The starting design was a 116-residue nanobody that had no well-defined placement on its target, phosphopantetheine adenylyltransferase from Mollicutes. All structures and effects on binding described here were computed by prediction, and none was measured.

Target sequence: MKTAIYPGSFNPFHNGHLNILKKAILLFDKVYVVVSKNINKSLDPDLQSRVKNIKNLIRDFNNVEIIINENKLTTTIAKELNASFIIRGLRSQTDFEYEIKYYDGFKSLYPNIEVIYFISDYDKRSLSSTILREIEFYKK

Starting nanobody: QVQLQESGGGLVQPGGSLRLSCAASGDISSYDALGWYRQSPGKQRELVATIIFGVGPMHVYSVKGRFTISRENAKNAWYLQMNSLKPEDTGVYYCHAYSRDRGQSWGQGTQVTVSS

In silico complex, binder last:
């Protein structure tokens, strides 16, 4: 049984996040969407609305569950859920450079964890002239 | 983006201690990483320590056990406690913040000099 976690603040969870989740559910028997509480605020008044929004967007998926992370490390949550995989999304070169640091951190804390990176579809970022220029480049 | 200002640098003898502070001009709650970098004479800027959201603190091998990164959420600030300082720790220290939504921010730098 292959189990993954998809961690984030998701404030809000949007179609870019949904795009990544849809890719993950094709590969895993179970995906936990781990919603992190904002630790820099004494309360997180958006938490209930964030969770409700995610529930609405995932209602048709039978292998997705929501978990709230109050203050635990991502790898601790993965261990508690018997998840061997962390799902991350990539949208830019800056994201990739930062994600290498995340990967190093996850591995240092949980050496058997694997991190799966999905590149966001261009149409979730592709309503801009930049995306149109990239499409033209690949036609050459 | 937030403005970052370092403080706490200075001149210290080998074996001494310093505590660097980074103050942010605004809310840092959405940042994914808070860090300290240094630039030694004639070298490129390099990571020293970072706090990564969901992972916690990480330190490069050369400072592990001697330096400790920490944060104080209420003050929008983070720190680098530097103990057992060595001459090779000399350089300009920069605080750094990264957010997937807001990009990167850098401080102006604070000089740390460790000399016998």
């Amino acid at each position: 049984m292959k189990t993954a976690i998809y961690p984030g603040s998701f404030n809000p969870f949007h179609n870019g996040h949904l795009n990544i989740l849809k890719k993950a559910i094709l590969l895993f028997d179970k995906v936990y969407v781990v919603v992190s509480k904002n630790i820099n605020k004494s309360l997180d008044p958006d938490l209930q609305s964030r969770v409700k929004n995610i529930k609405n967007l995932i209602r048709d998926f039978n292998n997705v569950e929501i978990i709230i992370n109050e203050n635990k490390l991502t790898t601790t949550i993965a261990k508690e859920l018997n998840a061997s995989f962390i799902i991350r999304g990539l949208r830019s070169q800056t994201d990739f450079e930062y994600e290498i640091k995340y990967y190093d951190g996850f591995k240092s804390l949980y050496p058997n964890i694997e991190v799966i990176y999905f590149i966001s579809d261009y149409d979730k970022r592709s309503l801009s002239s930049t995306i149109l220029r990239e499409i033209e480049f690949y036609k050459k | 983006q937030v403005q970052l200002q370092e403080s706490g640098g200075g001149l210290v003898q080998p074996g001494g201690s310093l505590r660097l502070s980074c103050a942010a001009s605004g809310d840092i709650s959405s940042y994914d990483a808070l860090g300290w970098y240094r630039q030694s004479p004639g070298k490129q800027r390099e990571l020293v320590a970072t706090i990564i959201f969901g992972v916690g603190p990480m330190h490069v091998y050369s400072v592990k056990g001697r330096f400790t990164i920490s944060r104080e959420n209420a003050k929008n600030a983070w720190y680098l406690q530097m103990n057992s300082l060595k001459p090779e720790d000399t350089g300009v220290y920069y605080c750094h913040a990264y957010s997937r939504d807001r990009g990167q921010s850098w401080g102006q730098g604070t000089q740390v000099t460790v000399s016998s």

Numbering runs sequentially along each chain, not by an antibody scheme, and residues belong to the nanobody unless marked as the target's. Each round mutated the template, meaning the best design so far, and was compared with it.

Round 1 introduced V55->A/Y98->F/R100->Y in CDR2 and CDR3, where no contacts could yet be assigned. The mutations compromised predicted affinity. The variant also lacked a reliable pose, leaving no structural explanation, and the starting design remained the template.

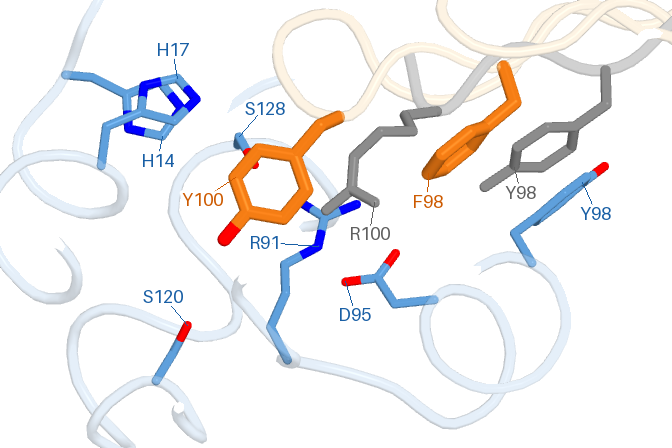
R100->Y and Y98->F near target R91, D95 and Y98, with old side chains in gray, new ones in orange and target residues in blue. In every panel, a dashed line is a polar contact in that particular model; the discussion ignores those that don't recur across predictions.

Round 2 made S29->G/S30->W/F53->S in CDR1 and CDR2, again at residues without assignable contacts. Predicted binding rose, and the variant became the template. A defined pose emerged, with W30 lying against target S9, N11, N38 and R50, while G29 only grazed target N38 and N40, and S53 target Y102. The broad indole plausibly supplied an anchor, although no mutation was tested alone.

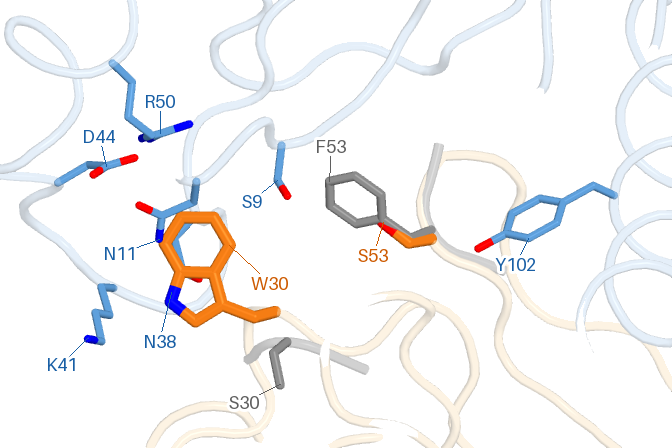
S30->W and F53->S with target S9, N11, N38, R50 and Y102.

Round 3 tested D27->H/V55->M/R102->Q. D27 had hydrogen-bonded to target N38 and formed a salt bridge with target K41, V55 had rested on target G105 and F106, and R102 had sat near the like-charged target R133. The variant's predicted binding fell far short of the template's. Its pose became uncertain, perhaps because losing the salt bridge or lengthening residue 55 outweighed any relief of repulsion.

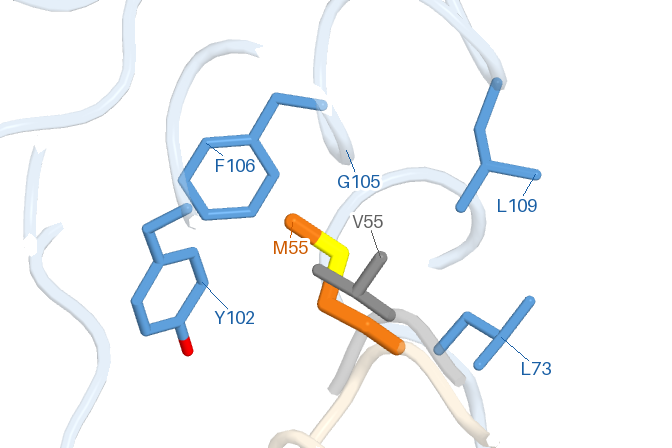
V55->M with target L73, Y102, G105, F106 and L109.

Round 4 combined S53->V/V55->L/D101->Q. S53 had brushed target Y102, V55 had contacted target G105 and F106, and D101 had lain against target S129. Predicted affinity decreased sharply relative to the template, and no dependable pose remained. A larger residue at 55 may again have fitted poorly, but the other mutations could equally have been responsible.

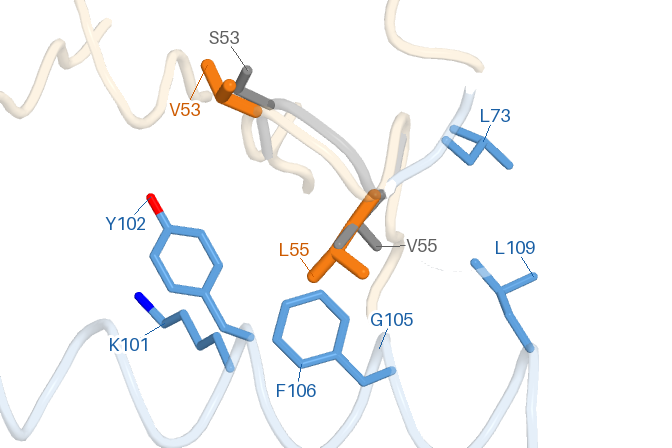
V55->L and S53->V with target Y102, G105 and F106.

Round 5 introduced S53->R/G54->R/Q104->R. S53 had been at the edge of target Y102, G54 had shared a backbone hydrogen bond with target T74, and Q104 had skimmed target T94 and Y98. Together the mutations strengthened the predicted interaction and were carried forward. R54 kept the backbone bond, added hydrogen bonds to the backbone of target K37, E70 and K72, and lay against target I39 and N71. R53 also met target I39, and R104 formed a salt bridge with target E97. Arginine's reach and multiple hydrogen-bond donors probably suited these exposed carbonyls and the acidic side chain.

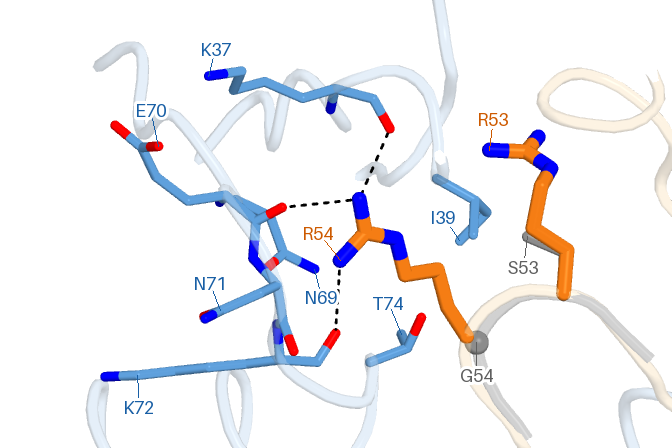
G54->R and S53->R with target K37, I39, E70, N71, K72 and T74.

Round 6 made G29->E/M58->S/Y98->S. G29 had shared a backbone hydrogen bond with target I39, and M58 had contacted target K101 and D104. The nanobody's Y98 had lain against target T94 and Y98 and hydrogen-bonded to target D95. The mutations severely compromised predicted affinity, and the placement became unreliable. Trimming two large side chains to serine probably removed packing, while glutamate may have disturbed a backbone shape permitted by glycine.

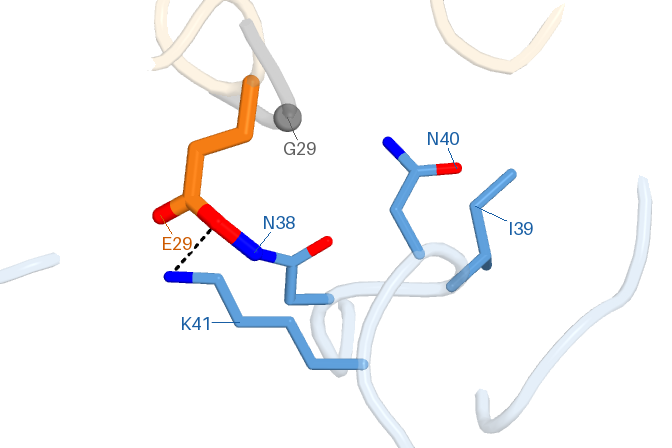
G29->E with target N38, I39, N40 and K41.

Round 7 tested R53->I/M58->I/R104->K. R53 had touched target I39, M58 target K101 and D104, and R104 had paired with target E97. Predicted binding dropped, so the template was kept. The new residues preserved most of these contacts, including the salt bridge, but I58 no longer reached target D104, and R54 lost target I39, E70 and N71. Loosening around R54 may have outweighed the contacts gained elsewhere.

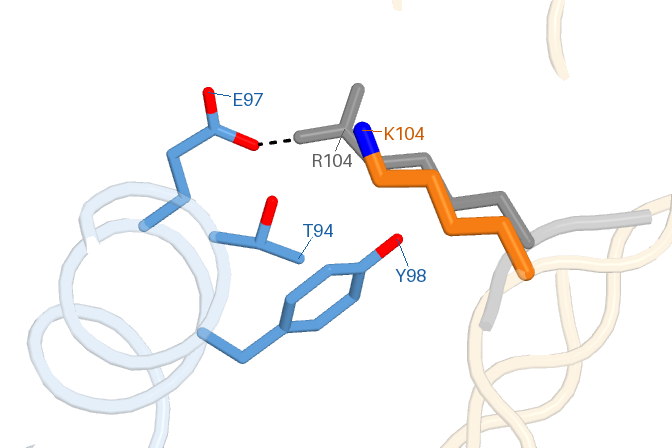
R104->K with target T94, E97 and Y98.

Round 8 combined T50->R/R102->Y/R104->G. T50 had lightly touched target K101, R102 had been close to target R133, and R104 had bridged to target E97. The variant was predicted to underperform the template by a wide margin. Y102 hydrogen-bonded to target R133 and met target T130, but R50 brought a positive charge against target K101, and G104 made no lasting contact. The new repulsion and missing salt bridge probably overrode any benefit from the tyrosine.

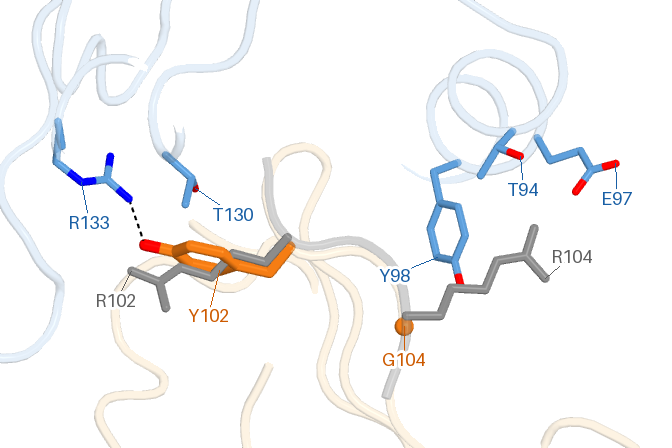
R102->Y and R104->G with target T94, E97, Y98, T130 and R133.

Round 9 introduced W30->Y/R53->F/V55->A. W30 had lain against target S9, K37, N38 and D44, R53 against target I39, and V55 against target Y102, G105 and F106. Computed affinity decreased greatly from that of the template. Y30 made only glancing contacts, F53 shifted to target S36, and A55 retained only target F106. Thinner packing in both loops was the likely cause, despite a new salt bridge between D101 and target R91.

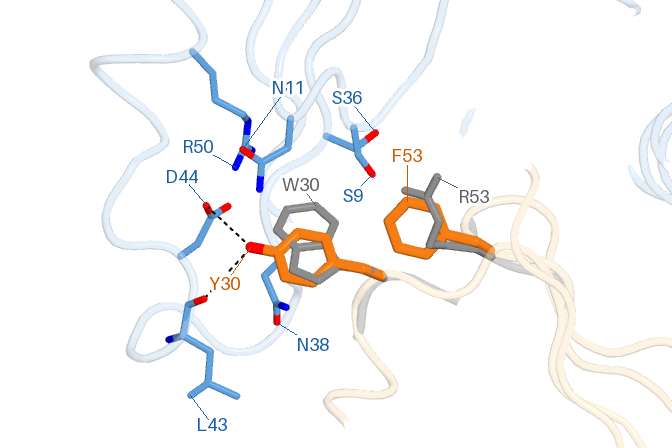
W30->Y and R53->F with target S9, N11, S36, N38 and D44.

Round 10 made the single mutation I52->L, at a CDR2 residue resting on target K101 and Y102. It strengthened the predicted interaction, and the variant became the template. L52 kept the same partners, while the backbones of D32 and R53 gained hydrogen bonds to target Y102, and R104 settled against target Y98. D32 gave up its side-chain bond to target Y102, and M58 lost target K101. Moving the branch point away from the backbone may have let the loops seat better around the tyrosine.

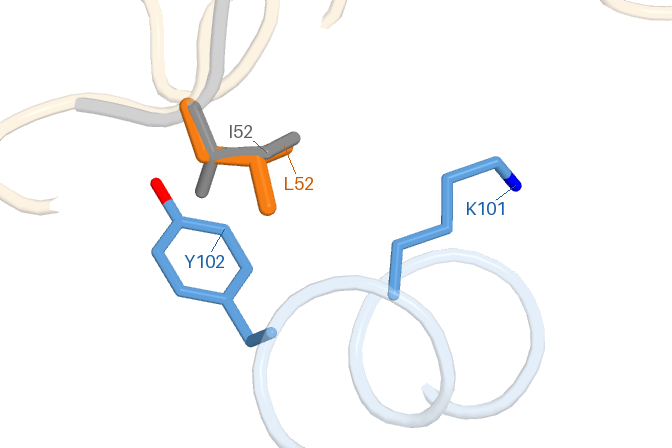
I52->L with target K101 and Y102.

Round 11 tested L52->I/R53->L/R54->G. L52 had contacted target K101 and Y102, R53 target I39 and Y102, and R54 the target loops around K37 and E70 to T74. The mutations heavily compromised predicted affinity. I52 kept its partners, but L53 made only faint contact and G54 bonded to target T74 alone. Reversing the round 10 gain and removing the R54 network probably both contributed.

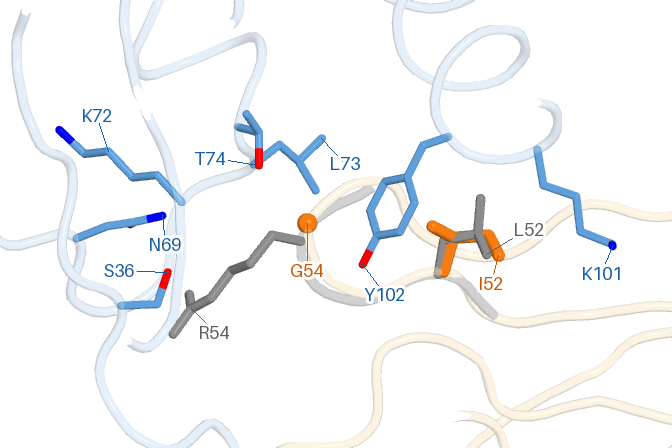
R54->G and L52->I with target K72, T74, K101 and Y102.

Round 12 made R54->K alone, replacing the side chain that had bonded to the backbone of target K37, E70 and K72 and lain against target I39 and N71. Predicted binding dropped. K54 retained only the backbone bond with target T74. Since the charge was unchanged, the site appeared to favor the flat guanidinium group, which can bridge several carbonyls at once.

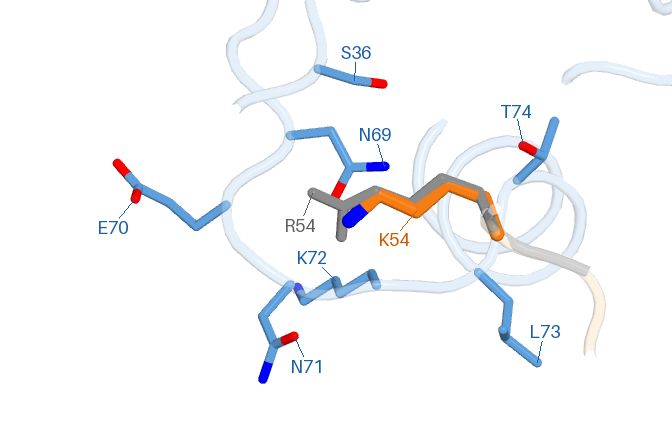
R54->K with target E70, N71, K72 and T74.

Round 13 combined W30->Y/R100->S/D101->T. W30 had covered the patch around target S9 and N38. R100 had formed salt bridges with target D95 and E99 and hydrogen bonds with target G89 and R91, although close to the positive charges of target R88 and R91. D101 had hydrogen-bonded to target S128 and S129. Modelled binding lagged far behind the template's, and no trustworthy pose was obtained. The CDR1 and CDR3 anchors had probably been weakened together.

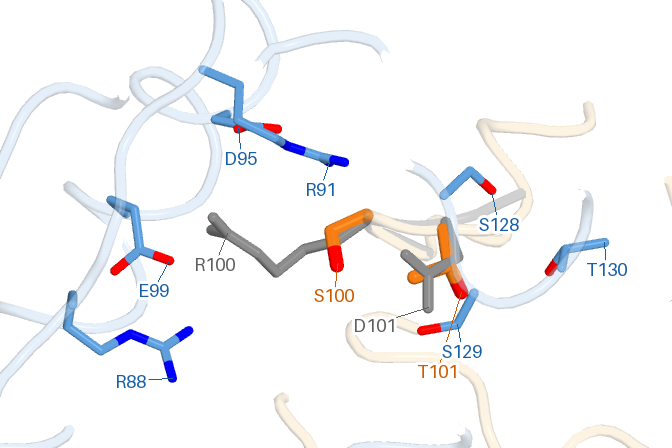
R100->S and D101->T, overlaid on the template's pose, with target R91, D95, E99, S128 and S129.

Round 14 introduced M58->Y, at a residue lying against target D104 and G105. Predicted affinity decreased steeply relative to the template, and the pose became uncertain. A rigid ring may not have fitted where the slender, flexible methionine had followed the target helix.

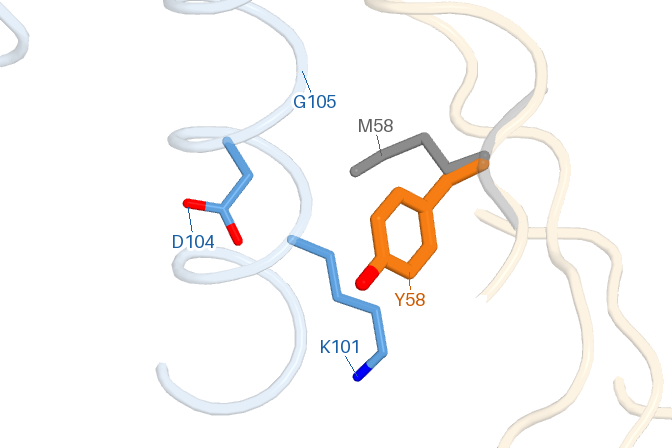
M58->Y, overlaid on the template's pose, with target K101, D104 and G105.

Round 15 made G29->L/W30->S/R54->K. G29 had bonded to the backbone of target I39, W30 had rested beside target K37 and N38, and R54 had linked target K37 to the loop around target E70. The mutations greatly weakened the predicted interaction and left no settled pose. The loss exceeded that from R54->K alone, suggesting an added cost from the CDR1 changes.

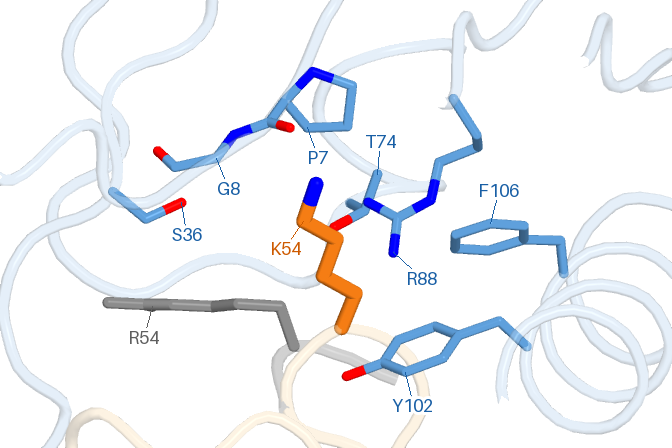
R54->K, overlaid on the template's pose, with target P7, S36, T74, R88 and F106.

Round 16 tested R53->H/R54->L/M58->E. R53 had contacted target I39 and Y102, R54 had held its backbone network, and M58 had met target D104 and G105. The mutations markedly compromised predicted affinity. H53 kept target I39, L54 turned toward target P7, R88, Y102 and F106, and E58 had no stable partner. The new packing apparently could not replace the arginine's hydrogen bonds, and glutamate may have been repelled by target D104.

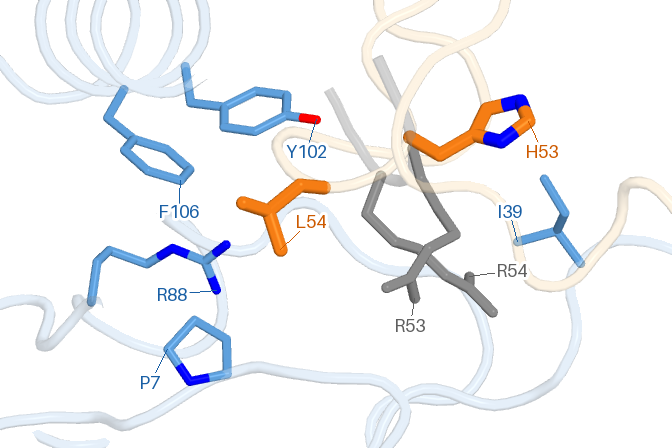
R54->L and R53->H, with the template overlaid on the variant's pose, near target P7, I39, R88, Y102 and F106.

Round 17 made H96->D, at a CDR3 residue that had both touched and hydrogen-bonded to target Y98. Predicted binding stayed about level, and the template was retained. D96 preserved the hydrogen bond without the packing, suggesting that the imidazole ring was dispensable.

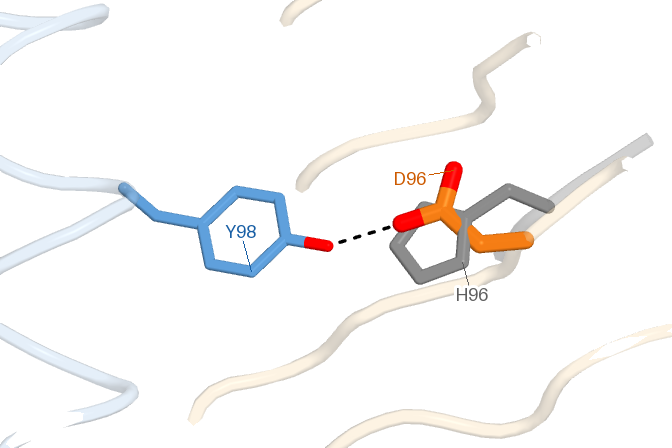
H96->D with target Y98.

The best design overall was the round 10 variant, carrying S29->G/S30->W/I52->L/F53->R/G54->R/Q104->R. It had a confidently modelled interface and far better predicted binding than the starting design.

Final nanobody: QVQLQESGGGLVQPGGSLRLSCAASGDIGWYDALGWYRQSPGKQRELVATILRRVGPMHVYSVKGRFTISRENAKNAWYLQMNSLKPEDTGVYYCHAYSRDRGRSWGQGTQVTVSS

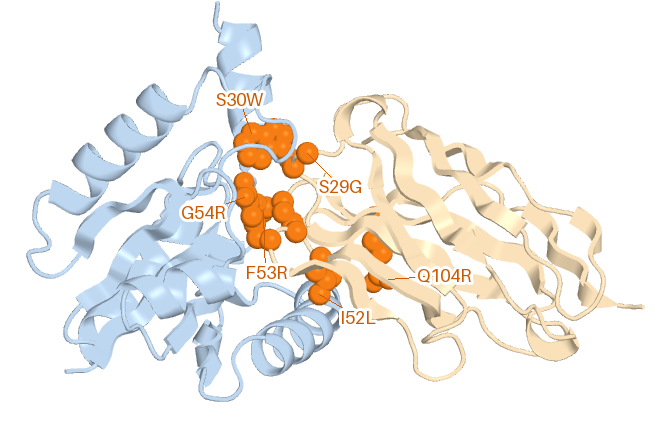
The final complex, with the target in pale blue, the nanobody in pale orange and side chains differing from the start as orange spheres.

The predictions favored a binder that gripped the target helix around Y98 to F106 and anchored on the neighboring loops. Single mutations gave the clearest evidence: leucine over isoleucine at 52 against target K101 and Y102, arginine over lysine at 54 for the target's backbone carbonyls, and methionine over tyrosine at 58. Position 96 accepted either histidine or aspartate as a partner for target Y98.

Combined mutations and contacts suggested, less firmly, glycine at 29 and tryptophan at 30 beside the target loop around N38, and a compact valine at 55 against target G105 and F106. They also favored tyrosine at 98, aspartate at 27 and 101 for hydrogen bonding, and arginine at 53 against target I39, at 100 against target D95 and E99, and at 104 against target E97. Changes to avoid, by the same predictions, included shrinking the anchors at 30, 54, 100 and 104, altering the size of residue 55, and placing like charges beside target K101 or D104.